Editing a minibinder against a putative endonuclease from Pustulibacterium marinum

The target is a putative endonuclease from the marine bacterium Pustulibacterium marinum; the sequence may be one domain of it.

Target sequence: MCYVYIVSDDLRTKFLTGITDDCKALDLASKRKFKHLIYFETFRNLKHAMKREKELKRWKLGWKLALIKRMNPKLKSLL

Starting binder, 70 residues: MSKKEKIEILRALAEFANRKIDIIIELLISNPSKPPDEDEMTDLEKELLGYIAMFNMFEQLIEKLEKELQ

Structure prediction before any mutation:
């Protein structure tokens, strides 16, 4: 199971998109600034996840936030 | 002012900030006039991040006060 995820800082002013094939998305808890998982998508196929991650990385801030708020309207940490 | 009254005011402020966030998002996604390859953040994007920071700050204060009531 692969994940495409978006993590953010405490104030939600910075966003980092990533990919993992491991539920250790919590490995990001060791990154002091980007502690909060705020969005993820699951994939059975790594190739599809990689395509999606590249797509999301290109999105402007407004588009990313529109996507995120559709599933996580208060921008809460999911972990 | 009581903690419950403070929470209600903070909720109203958070709701206001959230409405501003939603409005600005709609403006950004409905107006593609900005070049996608510009690295410079637009004034509208800066305003969006300001309201997001405000929203999150108000939500954190609400959470703190709610824990104190328990």
């Amino acid at each position: 199971m692969c994940y495409v995820y978006i993590v953010s800082d405490d104030l939600r002013t910075k966003f980092l998109t990533g990919i993992t094939d491991d539920c250790k998305a919590l490995d990001l808890a060791s990154k002091r600034k980007f502690k909060h998982l705020i969005y993820f998508e699951t994939f059975r196929n790594l190739k599809h996840a990689m395509k999606r991650e590249k797509e999301l990385k290109r999105w402007k801030l407004g588009w990313k936030l529109a996507l995120i708020k559709r599933m996580n309207p208060k921008l809460k940490s999911l972990l | 002012m009581s903690k419950k009254e403070k929470i209600e005011i903070l909720r109203a402020l958070a709701e206001f900030a959230n409405r501003k966030i939603d409005i600005i998002i709609e403006l950004l996604i409905s107006n593609p006039s900005k070049p996608p390859d510009e690295d410079e953040m637009t004034d509208l994007e800066k305003e969006l991040l300001g309201y997001i920071a405000m929203f999150n700050m108000f939500e954190q204060l609400i959470e703190k006060l709610e824990k104190e009531l328990q």

The structures and outcomes below are computed, not measured: each effect on binding is read from how a structure prediction model scores the modelled interface.

1. The first mutant carries two edits in the binder's helix 1, I21F and L28K. In the starting design, which is the first working design, I21 packs against the target's K69 and L28 against the target's G62. The double mutant ranks lower, and the working design stands. The model does not settle on a reliable placement, so no new contacts can be read. A likely factor is the charge that K28 brings to a spot where a nonpolar side chain had packed, but the two edits came together and neither can be blamed alone.

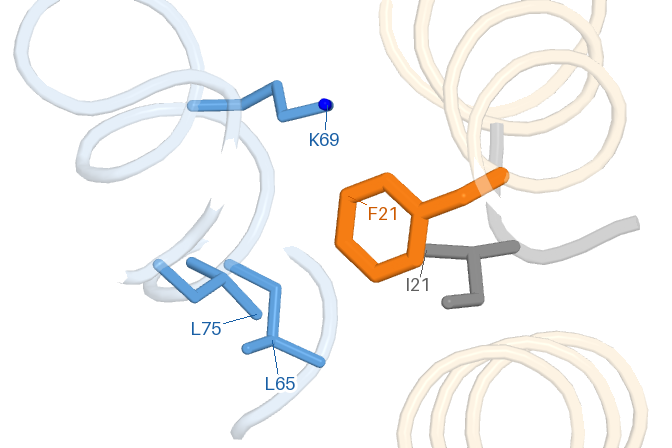
Close-up of I21F, with the old side chain in gray, the new one in orange and the target's L65, K69 and L75 in blue. These views use one predicted model apiece and draw its polar contacts as dashes; a bond that most other predictions lack is treated as absent in the text.

2. The next edit is A53L, in the binder's helix 2. A53 is small and only grazes the target's L11. By the score, the mutant is level with the working design, which is kept. L53 does reach further, packing on the target's L11 and T13, while the binder's I29 adds contact with A66 and its N56 hydrogen-bonds to the backbone of L11. The added contacts bring no predicted gain, and nothing in them explains why.

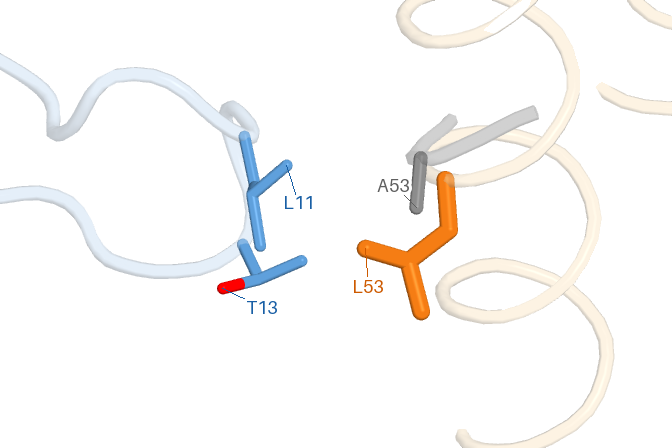
Close-up of A53L beside the target's L11 and T13.

3. D22L replaces an acidic residue in the binder's helix 1. D22 forms a salt bridge with the target's K69, pairing a negative side chain with a positive one. The mutant is disfavored by the calculation, and D22 stays. Its complex is not confidently placed, so L22 has no contacts to report. The probable reason is simple: leucine has no charge with which to answer the lysine.

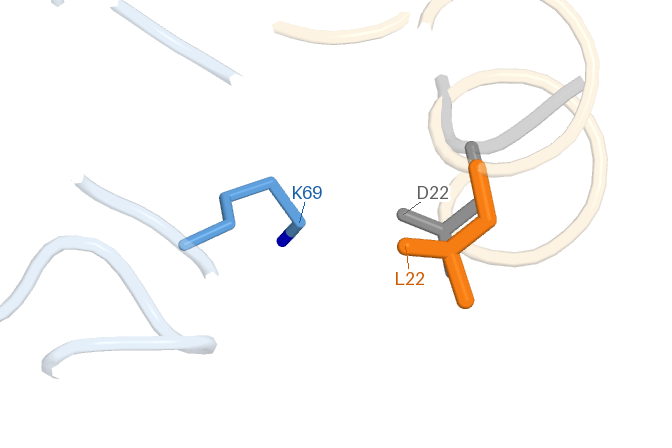
Close-up of D22L beside the target's K69.

4. E45P falls in the binder's helix 2, where E45 makes only slight contact with the target's L61. This mutant is a far poorer predicted binder, and the edit is dropped. The modelled complex is too uncertain to show what P45 does. Since E45 contributes so little contact, the damage more likely comes from the helix itself, because proline fits poorly inside one.

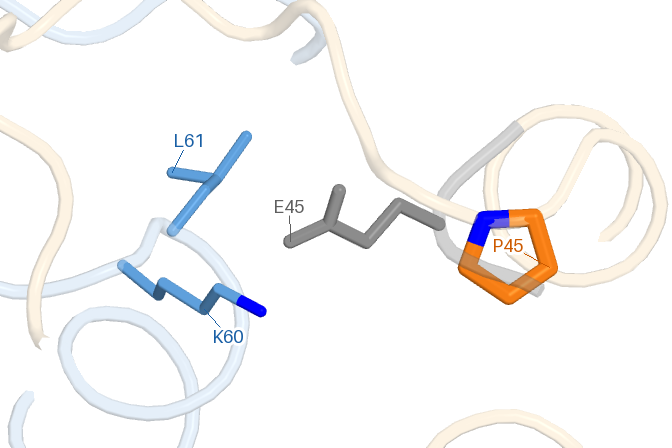
Close-up of E45P beside the target's K60 and L61.

5. F55D changes an aromatic residue in helix 2 of the binder, one that packs on the target's K74. The calculation places the mutant below the working design, so F55 remains. No dependable pose emerges for D55. An acidic side chain might be expected to suit a lysine, yet here the opposite charge does not make up for what is lost, perhaps the broad nonpolar surface of phenylalanine.

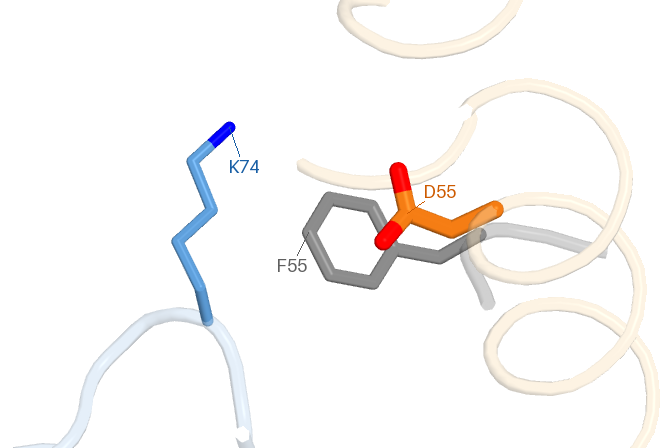
Close-up of F55D beside the target's K74.

6. L48F enlarges a leucine in helix 2 of the binder that packs on two target leucines, L61 and L65. The mutant is much inferior by the score, and L48 is retained. The prediction gives no trustworthy contacts for F48. Both side chains are nonpolar, so size is the likelier problem: the bulkier ring may not fit where leucine did.

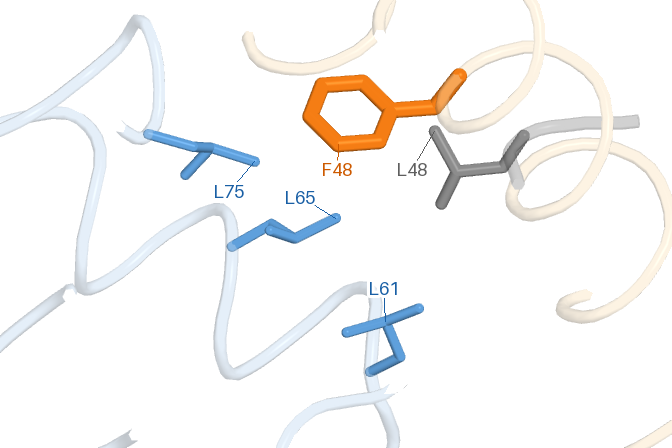
Close-up of L48F beside the target's L61, L65 and L75.

7. F55L returns to position 55, where the binder's phenylalanine packs on the target's K74. This mutant is superior by the score, and F55L is carried forward into a new working design. L55 still packs on K74. Nearby, the binder's I52 now also packs on the target's L75, and its E59 packs on K74. A plausible reading is that the smaller side chain keeps the nonpolar contact while leaving more room for its neighbors.

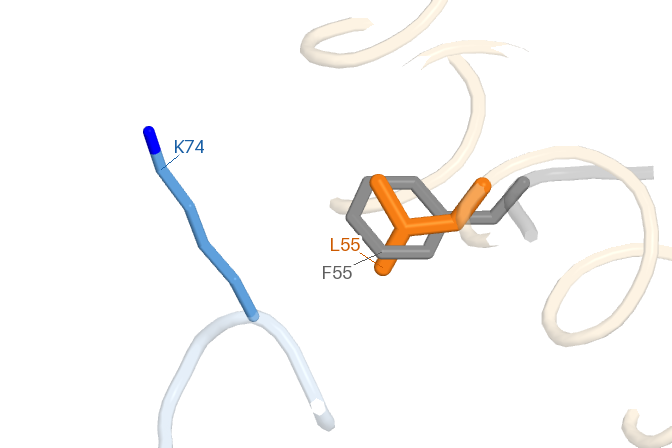
Close-up of F55L beside the target's K74.

8. I21K puts a lysine at a helix 1 position of the binder where isoleucine packs on the target's K69. The mutant ranks far lower, and I21 is kept. No confident arrangement is predicted, so K21 cannot be assigned a contact. Two positive charges close together would be expected to repel, which probably accounts for much of the loss.

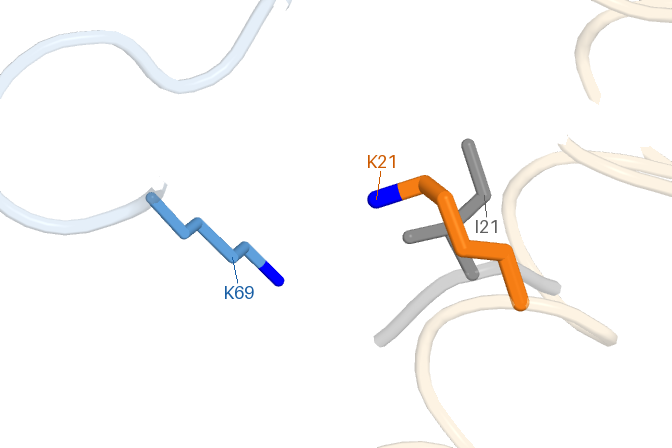
Close-up of I21K beside the target's K69.

9. P35E is in the loop between the binder's two helices. P35 makes no lasting contact with the target. The mutant is favored by the calculation, and by a wide margin, so P35E joins F55L in the working design. Yet E35 itself does not touch the target steadily either. The new contacts lie elsewhere: the binder's N18 hydrogen-bonds to the backbone of the target's P73, and N56 hydrogen-bonds to the target's R12. How an edit in the loop leads to these is not something the contacts reveal.

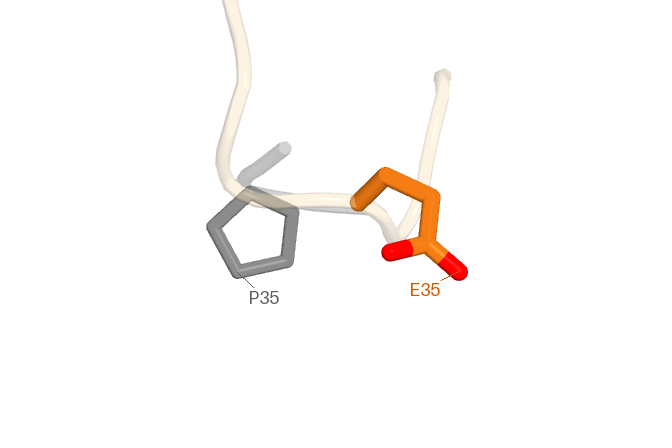
Close-up of P35E, with no target residue close enough to be drawn.

10. I29W swaps an isoleucine in the binder's helix 1 for the largest of the standard side chains. I29 packs on the target's W63. The mutant is a far poorer predicted binder than the working design, which is unchanged. W29 has no reliably modelled position. Tryptophan can pair well with another aromatic residue, but here its bulk is probably too much for the space that isoleucine fills.

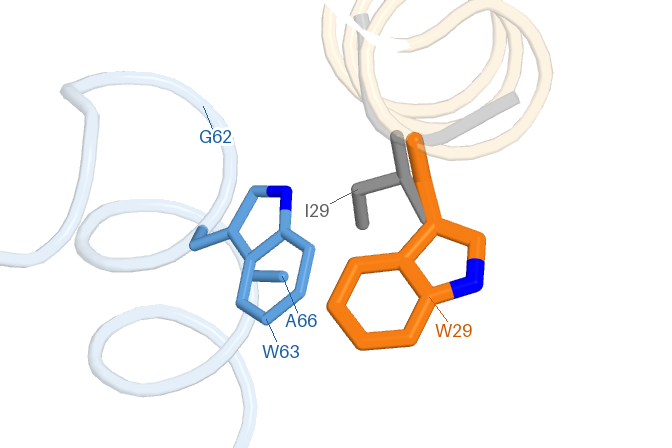
Close-up of I29W beside the target's G62, W63 and A66.

11. I25N makes a nonpolar position in helix 1 polar. In the working design, the binder's I25 packs on the target's L65 and A66. The score puts the mutant far below, and I25 stays. The predicted complex is not confident, and N25 has no contacts that can be trusted. The likely cause is a mismatch in polarity, since an amide gains little from facing leucine and alanine.

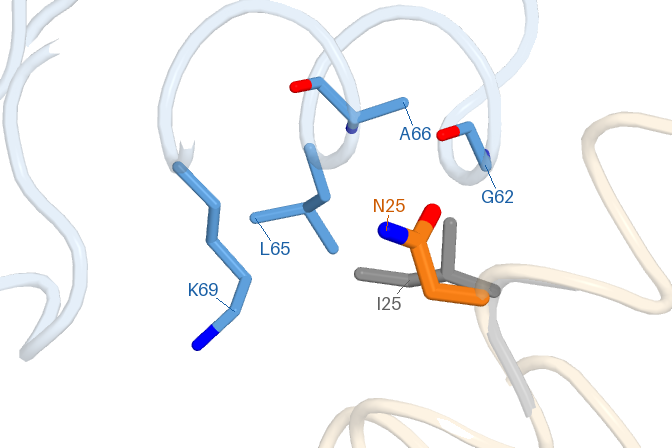
Close-up of I25N, laid onto the earlier design's pose, beside the target's G62, L65, A66 and K69.

12. E59M removes a negative charge from the binder's helix 2. E59 both packs on the target's K74 and forms a salt bridge with it. The mutant is inferior by the score, so E59 is retained. M59 does no more than brush the target's K76. Methionine is long and flexible but uncharged, and the lost salt bridge is the most natural explanation.

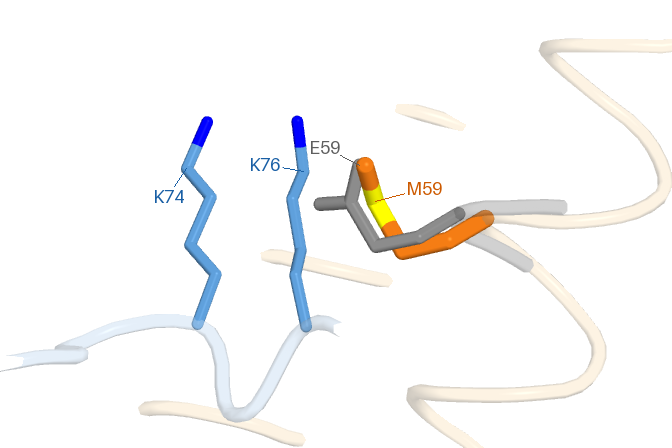
Close-up of E59M beside the target's K74 and K76.

13. L49M is a modest change between two nonpolar side chains in helix 2. The binder's L49 packs on the target's F15 and L61. Even so, the mutant is strongly disfavored by the calculation, and L49 remains. M49 packs on T13 instead, and the binder's I52 also lets go of F15. E59 gains packing and a salt bridge with the target's K76, evidently without compensating. The loss of nonpolar contact around F15 may be what matters.

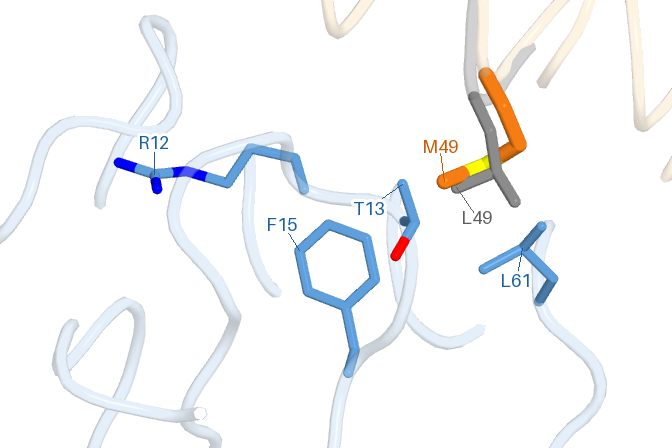
Close-up of L49M beside the target's R12, T13, F15 and L61.

14. This mutant combines E45K and N56Y, both in the binder's helix 2. E45 lightly touches the target's K60 and L61, while N56 packs on R12, hydrogen-bonds to it, and hydrogen-bonds to the backbone of D10. The pair ranks far lower, and neither edit is kept. K45 has no steady contact, and Y56 keeps its packing on R12 but neither hydrogen bond. The binder's L49 gains T13 but loses F15, as does I52. The lost hydrogen bonds may contribute, though the shares of the two edits cannot be separated.

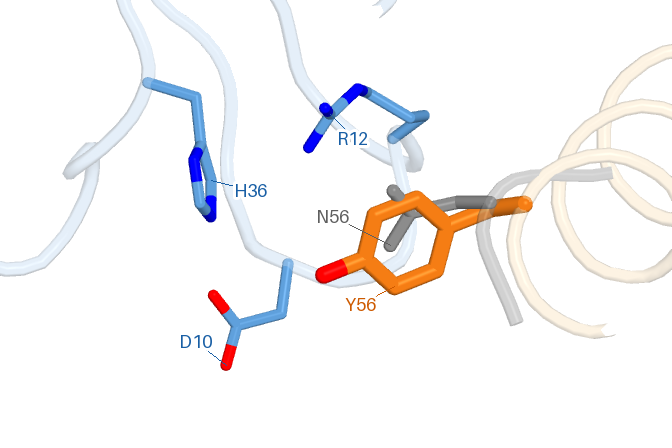
Close-up of N56Y beside the target's D10, R12 and H36.

15. L48F appears again, now in a working design that carries F55L and P35E. The binder's L48 still packs on the target's L61 and L65. The result is again a much lower rank, and leucine stays. As before, F48 is not confidently placed. The altered surroundings have not made phenylalanine acceptable, which fits the inference that its size is the difficulty.

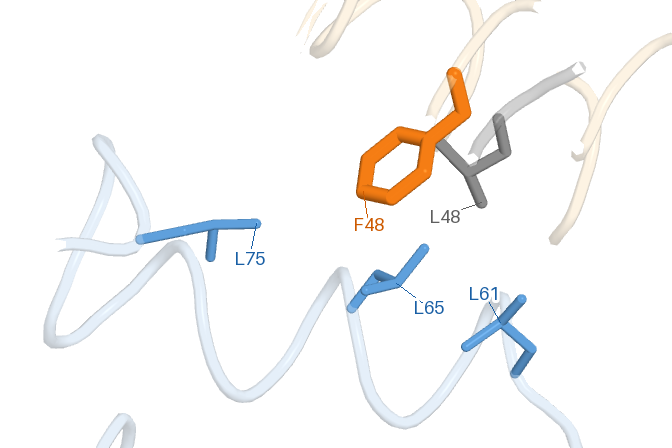
Close-up of L48F, in the design that carries F55L and P35E, beside the target's L61, L65 and L75.

16. Two edits come together here: P36S in the binder's loop and I52V in helix 2. P36 has no steady contact in the working design, whereas I52 packs on the target's R12, F15, L65 and L75. The mutant is a better predicted binder, and both edits are carried forward. S36 now forms a backbone-to-backbone hydrogen bond with the target's R58. V52 keeps R12, F15 and L75 but gives up L65. The binder's K34 gains packing on W59 and W63 and a backbone-to-backbone hydrogen bond with K60. Serine restrains the backbone less than proline, which may help the loop settle, but the gain belongs to the pair.

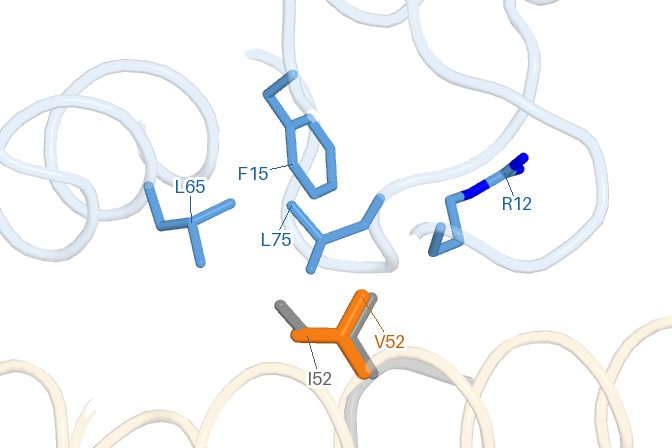
Close-up of I52V beside the target's R12, F15, L65 and L75.

17. M57I is in helix 2, at a binder position with no steady contact with the target. The score barely separates this mutant from the working design, and M57 is left in place. I57 does not touch the target either. One nonpolar residue has replaced another away from the interface, so a neutral result is unsurprising.

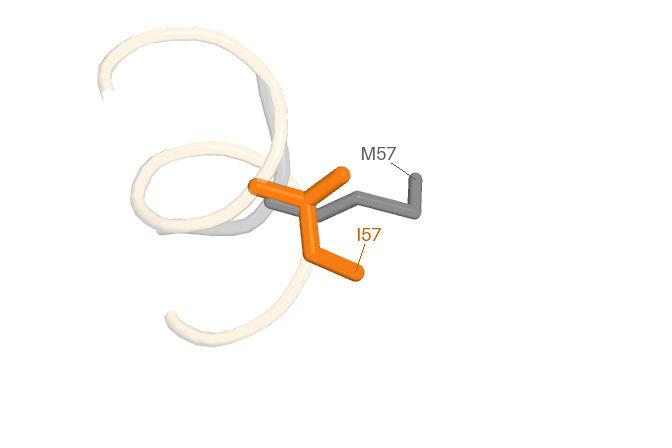
Close-up of M57I, with no target residue close enough to be drawn.

18. I29A and E59D shorten two binder side chains at once, one in each helix. I29 packs on the target's W63, and E59 packs on K74 and forms a salt bridge with it. The double mutant is far inferior by the score, and both edits are dropped. A29 still meets W63, but D59 only skims K74 and K76, with no salt bridge. The binder's E45 loses its packing on L61, and L55 its packing on K74. Shorter side chains probably reach less well, though the two effects remain entangled.

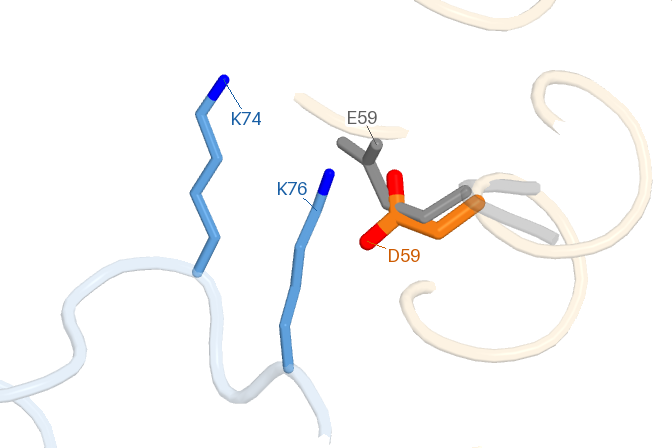
Close-up of E59D beside the target's K74 and K76.

19. L49F places an aromatic ring at the helix 2 position where the binder's L49 packs on the target's F15 and L61. The calculation ranks this mutant far below the working design, and L49 is kept. F49 packs on R12, T13 and L61 but not F15. The binder's I29 gains G62, and E35 gains packing on K60 and a hydrogen bond to the backbone of L61. In exchange, K34 loses all its contacts with W59, K60 and W63. The ring's extra bulk may force this rearrangement.

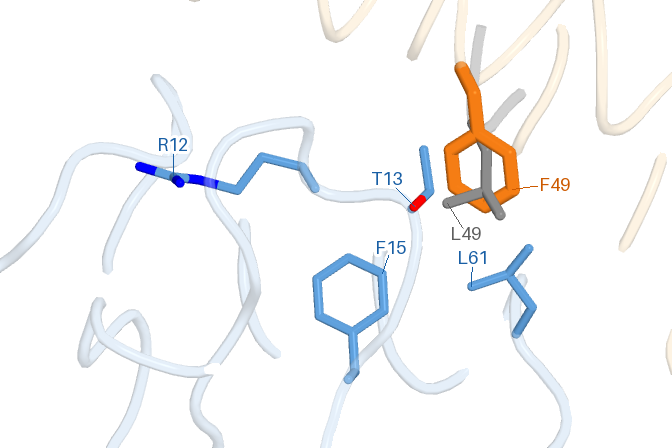
Close-up of L49F beside the target's R12, T13, F15 and L61.

The best design overall is therefore the starting sequence with P35E, P36S, I52V and F55L. It ranks far above the start, and its interface is predicted with confidence. In this final model E35 does reach the target, forming a salt bridge with R58.

Final binder: MSKKEKIEILRALAEFANRKIDIIIELLISNPSKESDEDEMTDLEKELLGYVAMLNMFEQLIEKLEKELQ

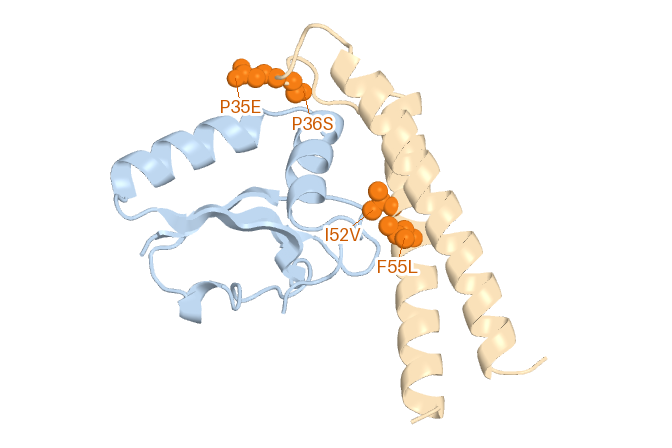
The whole final complex, with the target in pale blue, the binder in pale orange and the side chains that differ from the start as orange spheres.

What this target wants from a binder

The predictions favor two helices that present closely fitted nonpolar side chains, with charged and polar residues placed around them. On helix 1, I25 faces the target's L65 and A66, and a polar asparagine there is heavily disfavored. I29 meets W63; tryptophan is strongly disfavored, and alanine fares badly too, though only alongside E59D. On helix 2, leucine is favored at 48 over phenylalanine in two different designs, and at 49 over both methionine and phenylalanine. Position 55, against K74, favors leucine over phenylalanine, and phenylalanine over aspartate. Valine at 52 is acceptable, but it was tried only together with P36S.

The target's lysines call for acidic partners in particular places. D22 opposite K69 and E59 opposite K74 are each favored over an uncharged replacement. Acid is no universal answer to a lysine, as F55D shows, and a lysine at position 21, near K69, is strongly disfavored. N56 offers hydrogen bonds to R12 and to the backbone of D10 that are probably worth keeping, although its only replacement came with E45K.

The loop deserves attention as well. Glutamate at 35 is strongly favored over proline, and serine at 36 appears in a favored pair. Positions 53 and 57 tolerate the nonpolar changes tried there.

What the predictions advise against is proline at position 45 in helix 2, polar or like-charged residues in place of the nonpolar contacts on helix 1, and extra bulk where leucine or isoleucine already fits. They also caution against counting contacts: A53L and L49F both gain some, yet neither ranks higher.